# Design review: a minibinder for a DUF4286 family protein

The binder covers a largely helical surface of a DUF4286 family protein from Phycisphaerales. One target helix presents alanines and larger aliphatic side chains among charged ones, with a neighboring helix and a loop adding acidic residues. The binder is a 67-residue minibinder that approaches mainly through helices 1 and 4 and a C-terminal loop.

Target sequence: MSAQGPISLTVSPVAYTVIAETANSDSARAFSDWLLNGHIADVIRAGALSGSLVRIDTGDSQIYRFEVRYMFASDAAFRAYEAGPAASLRAEGIALFGPDSEHHVHFERTLGTVLNDSVRG

Starting binder: NLSPEEKIKIMVSTIQAFIKFLKNGGKDYKKFLSKLSPKQREFFKKHPKYFEKLAKRGLPKFLLKYN

All structures and effects of edits are computed predictions, not measurements. Each candidate is compared with the parent, the best design so far, and its edits carry forward only if it becomes the new parent. Residues belong to the binder unless marked as the target's.

## Helices 1 and 4

The I15A candidate is predicted to bind the target less avidly than the parent. In helix 1, I15 rests against target A91, E92 and A95. Alanine would probably leave that space underfilled, but the candidate cannot be placed reliably on the target, so its contacts are unknown.

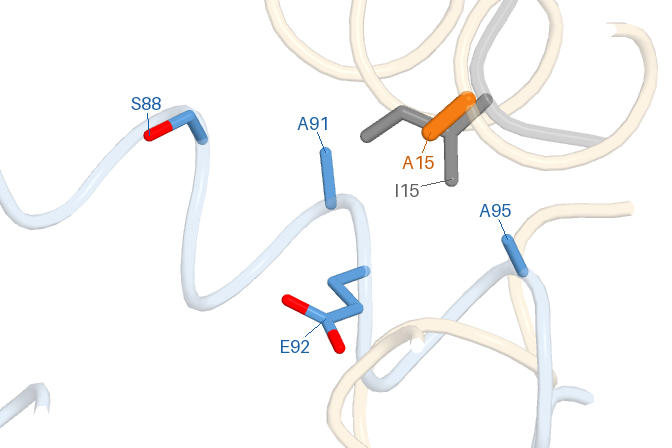
I15A laid onto the parent's pose, with the old side chain gray, the new one orange, and target S88, A91, E92 and A95 blue. Here and below, any dashes link polar atoms that lie close in one sampled model; the text follows the consensus of the predictions, so the two can differ.

The K53D candidate is modelled to bind about as tightly as the parent, which stays. Helix 4 gives up its salt bridge from K53 to target D42, and hydrogen bonds from Q16 to the target A95 backbone and Y50 to target E92 also go. These polar links appear dispensable in this parent.

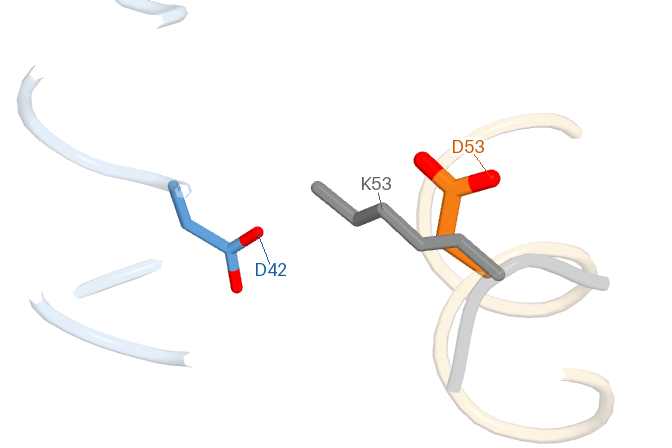
K53D beside target D42.

For I8E, the predicted effect on binding is strongly favorable, and it becomes the parent. I8 in helix 1 only grazes target I94, whereas glutamate lies against it and forms a salt bridge with target R90. Its methylenes and terminal charge plausibly suit this mixed patch. Elsewhere, K23 pairs with target E102 and F62 meets target L96, while R57 loses its bridge to target E92.

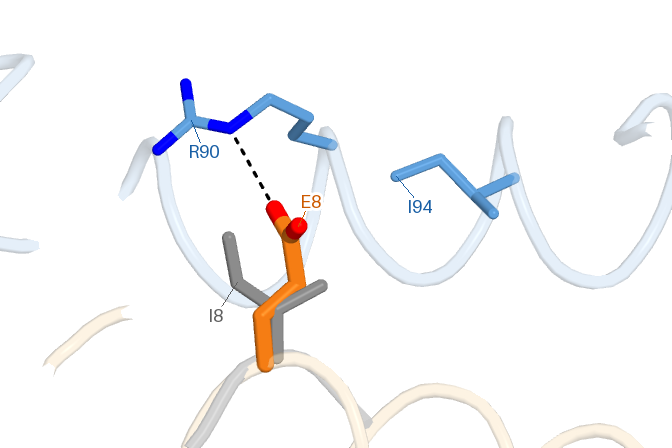
I8E with target R90 and I94.

## The helical face and the C-terminal loop

If K53A + Y66W is introduced, binding is expected to weaken. Alanine drops the bridge to target D42, and loop position 66 moves from target A30 to target D26 and H103. F62 leaves target L96, although R57 regains target E92. The tolerance of K53D casts suspicion on the bulky tryptophan, but neither edit is isolated.

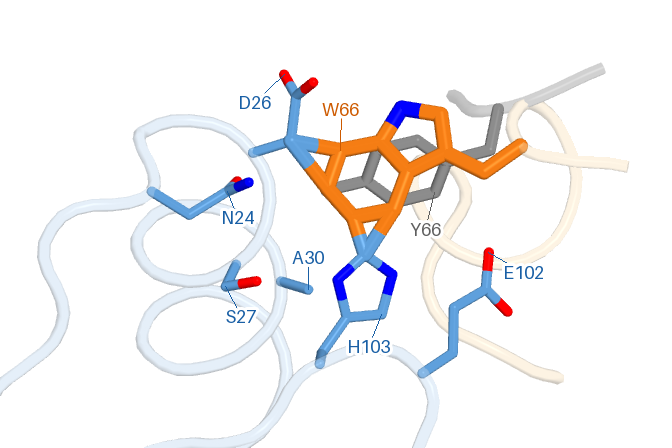
Y66W with nearby target residues, including D26, A30 and H103.

Compared with the parent, I15V produces looser predicted binding. Valine keeps target E92 and A95 but no longer reaches target A91, and the K23 bridge to target E102 disappears. Despite added contacts from Y50, K53 and F62, a side chain one carbon shorter seems too small here.

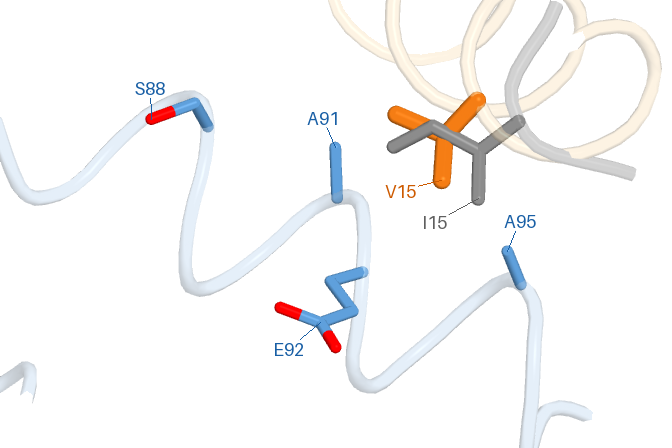
I15V among target S88, A91, E92 and A95.

The I15L + K65E candidate is predicted to bind less avidly than the parent. Leucine retains target A91 and E92 but misses target A95. In the loop, K65 loses its salt bridge to target D33, and the glutamate finds no lasting partner. Either the altered branching or the reversed charge could be responsible.

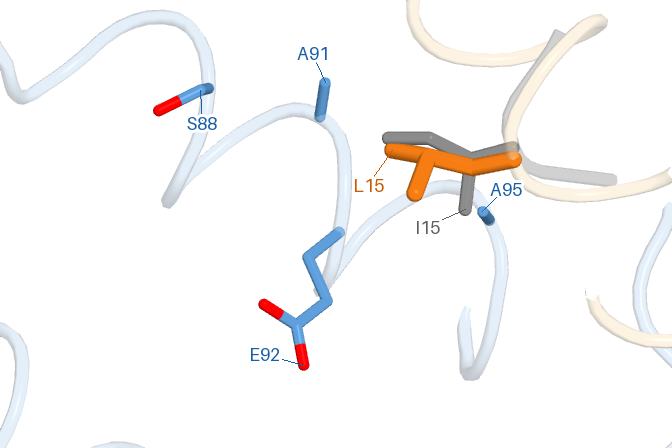
I15L facing target S88, A91, E92 and A95.

The M11F + K65I candidate is modelled to bind far less tightly than the parent. M11 in helix 1 touches target A87, and phenylalanine adds target A91, while isoleucine cannot keep the bridge to target D33. F62 also leaves target L96. The ring may fit poorly against these alanines, though its share of the loss is unresolved.

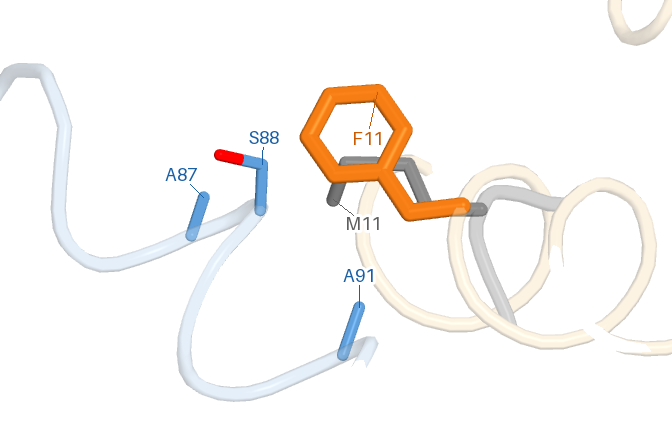
M11F against target A87, S88 and A91.

For L54R + R57W, the computed effect is strongly unfavorable. In helix 4, R54 turns a marginal contact with target E92 into a salt bridge. W57, however, surrenders the arginine's bridge to target D42 and its packing and backbone hydrogen bond at target G38. A new charge pair apparently cannot offset the other changes.

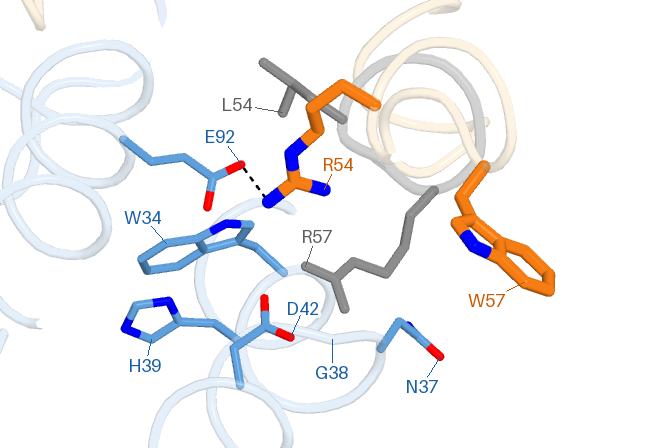
L54R + R57W with target residues including G38, D42 and E92.

With M11I + Y66F introduced, binding is expected to weaken. Position 11 trades target A87 for target A91, position 66 loses target A30, and F62 again leaves target L96. A branched side chain may adapt less well than flexible methionine, but removing the tyrosine hydroxyl could also matter.

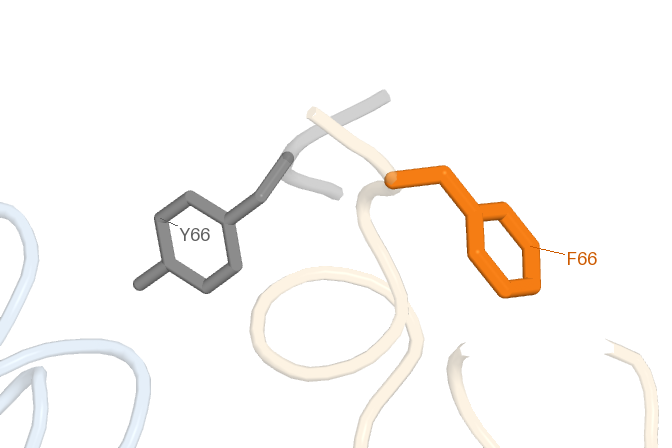
Y66F, with the parent laid onto the new pose and no target residue close enough to draw.

## Around target A95 and along the neighboring helix

Against the parent, Q16R + F62Y produces tighter predicted binding, and both edits carry forward. Like Q16, R16 in helix 1 lies against target A95, but it adds hydrogen bonds to the backbone of target I94, A95 and P99. Arginine is well suited to the carbonyls exposed where a helix ends. Meanwhile, loop position 62 exchanges packing with target A30, W34, L96 and F97 for glancing contact with target D33 and W34. This suggests, without isolating it, that R16 supplies the gain.

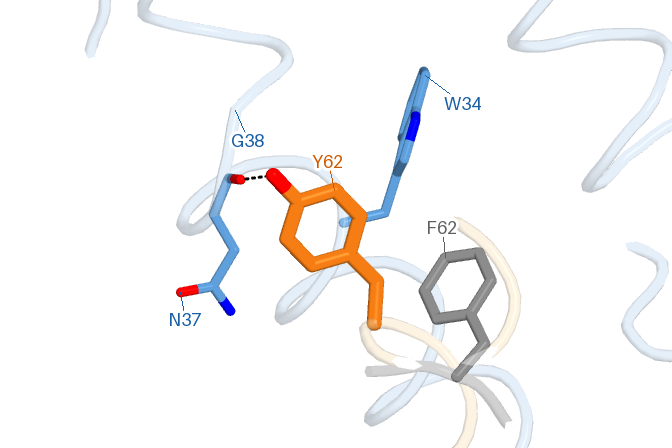
F62Y near target W34, N37 and G38, with the earlier binder laid onto the new pose.

The R57Y + Y62R candidate is expected to bind about as well as the parent and is not kept. Y57 loses target G38 and the bridge to target D42, but also removes a positive charge near target R45. R62 bridges to target D33 and contacts target A30 and the like-charged R29, while P60 gains target D33 and W34. The gains and losses may cancel.

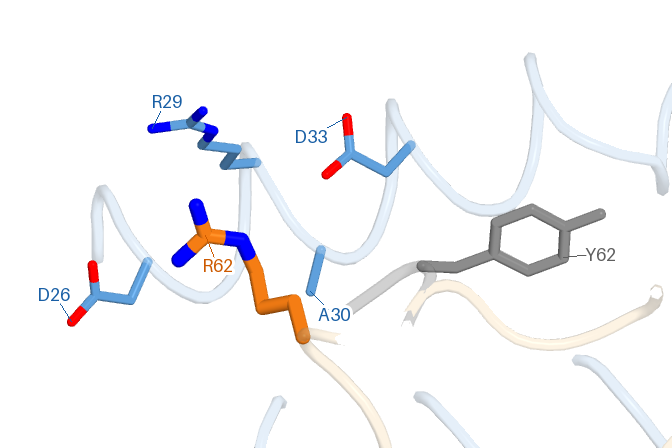
Y62R near target D26, R29, A30 and D33, with the parent laid onto the new pose.

The V12I + R16Q candidate is predicted to bind less tightly than the parent. In helix 1, isoleucine touches target A91, I94 and A95 just as valine does. Glutamine forfeits the arginine's backbone hydrogen bonds, and E8 slips off target I94. This supports a role for R16, though extra bulk at position 12 may contribute.

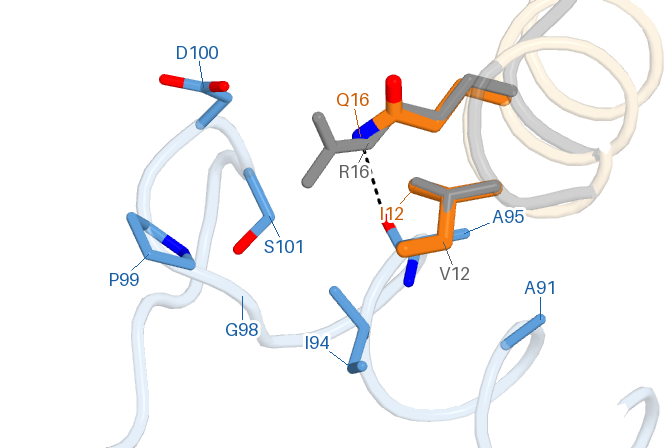
V12I + R16Q with target residues including A91, I94, A95 and P99.

For I15L alone, the predicted effect is unfavorable. Leucine meets target A91, E92 and A95 as isoleucine does, so the contacts do not explain the loss. Together with alanine and valine, it suggests that both the size and the shape of isoleucine matter.

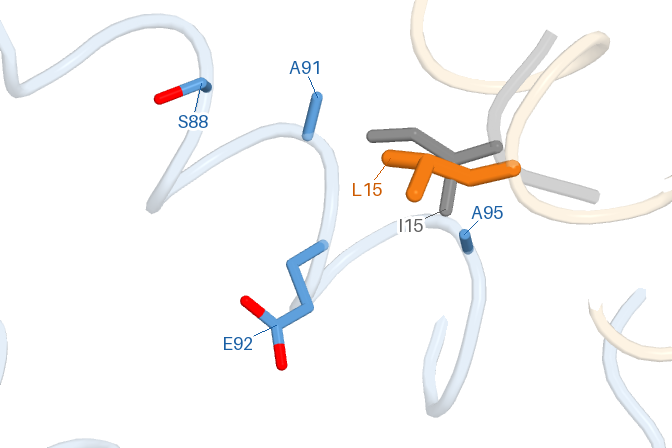
I15L beside target S88, A91, E92 and A95.

If R57Q + Y62S is introduced, binding is expected to weaken sharply. Glutamine loses target G38 and D42, serine touches target A30 and hydrogen-bonds to target D33, and the binder shifts on the target. Replacing R57 is tolerated in R57Y + Y62R, so its cost may depend on the replacement and on compensation from the loop.

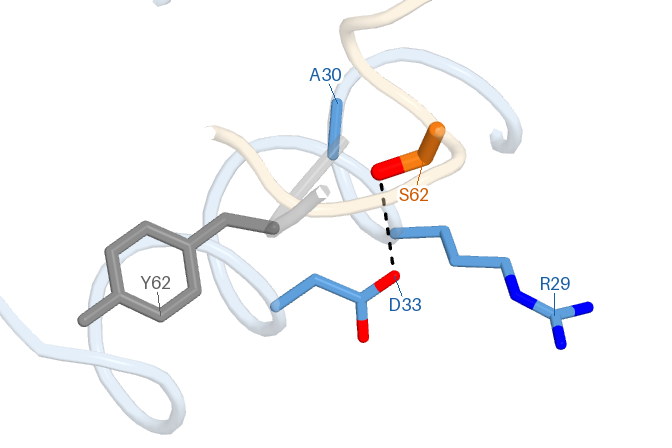
Y62S near target R29, A30 and D33, with the parent laid onto the new pose.

## The binder's tail and the surface around target E92

Compared with the parent, K65P + Y66L produces equivalent predicted binding and is not carried forward. Neither loop position holds a stable target contact in this parent or in the candidate, which probably explains the tolerance.

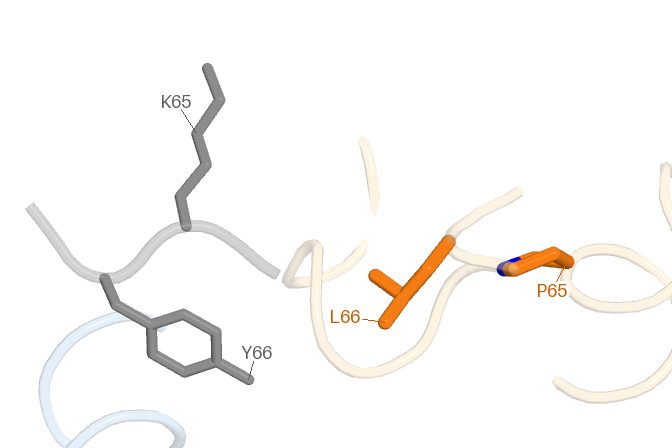
K65P + Y66L, with the parent laid onto the new pose and no target residue within drawing range.

The Y50L candidate is predicted to bind more avidly than the parent, and replaces it. In helix 4, the tyrosine's hydrogen bond to target E92 gives way to leucine packing against the same residue. K53 gains a salt bridge to target E92, and M11 reaches target A91. The smaller side chain may cover the glutamate's nonpolar stem while leaving its carboxylate available to lysine.

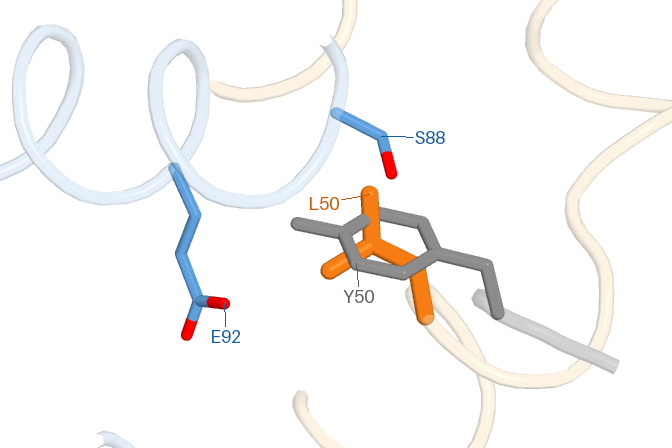
Y50L with target S88 and E92.

The M11F + K23H candidate is modelled to bind less tightly than the parent. Phenylalanine adds target S88 to the methionine's contacts with target A87 and A91. Helix 1, however, loses its salt bridges from position 23 to target E102 and from E8 to target R90. Those losses may outweigh the added packing, though the edits cannot be judged separately.

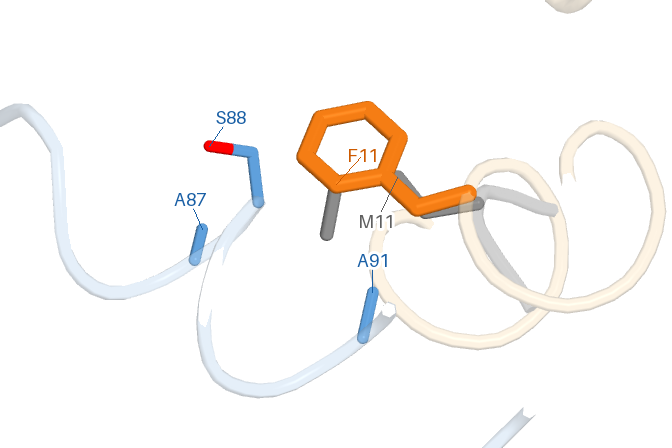
M11F beside target A87, S88 and A91.

For L54F + L63G, the predicted effect is strongly favorable, and both edits are kept. Where L54 only brushes target E92, phenylalanine settles against target E92 and L96. In the loop, G63 replaces faint contacts at target L96 and E102 with a backbone hydrogen bond to target H103. L64 gains target E102, while I19 loses target L96. The ring may fill spare space as glycine lets the loop draw closer, but the credit belongs to the pair.

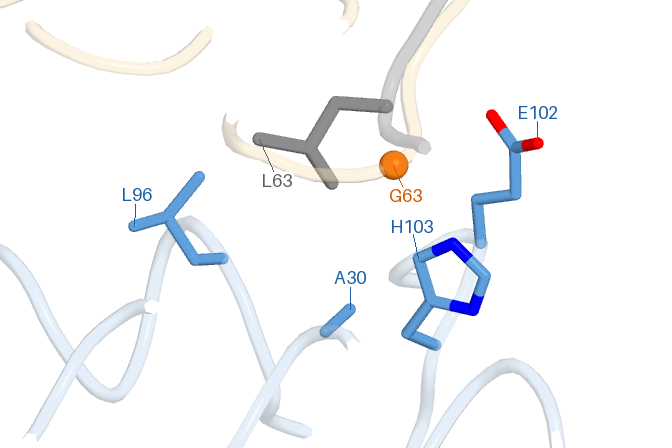
L63G with target A30, L96, E102 and H103.

## The whole interface

The best design overall carries I8E + Q16R + Y50L + L54F + F62Y + L63G. It is predicted to bind far better than the starting binder, with a confidently modelled interface.

Final binder: NLSPEEKEKIMVSTIRAFIKFLKNGGKDYKKFLSKLSPKQREFFKKHPKLFEKFAKRGLPKYGLKYN

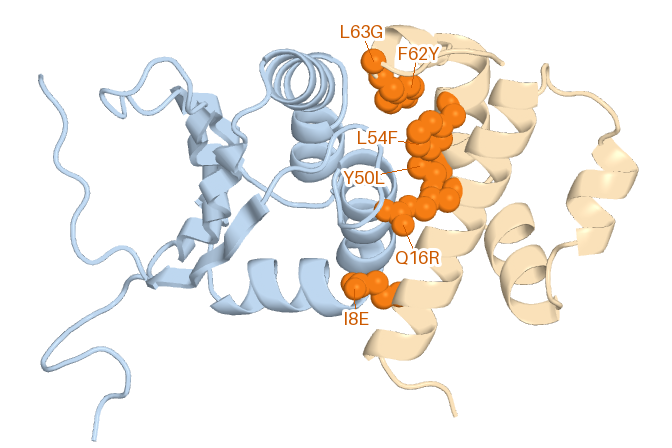
The final complex, with the target pale blue, the binder pale orange and side chains that differ from the start as orange spheres.

The predictions favor an aliphatic face on helix 1, with M11, V12 and I15 covering target A87, A91 and A95. Isoleucine is preferred at 15 over alanine, valine and leucine. Around that face, they favor glutamate at 8 for target R90 and, on evidence from paired edits, arginine at 16 for the backbone at the target helix's end and lysine at 23 for target E102.

On helix 4, they favor nonpolar packing around target E92 and L96 from L50 and F54, with K53 bridging target D42 and E92. F54 is supported only together with G63, whose backbone reaches target H103. In the final model, F43 also meets target S88, Y62 lies against target W34 and L96, and L64 touches target E102.

The predictions argue against shrinking or reshaping I15 and, less certainly, against replacing M11 with phenylalanine or isoleucine or removing R57 without compensation. They do not reliably reward an extra contact or salt bridge that comes at the expense of existing ones.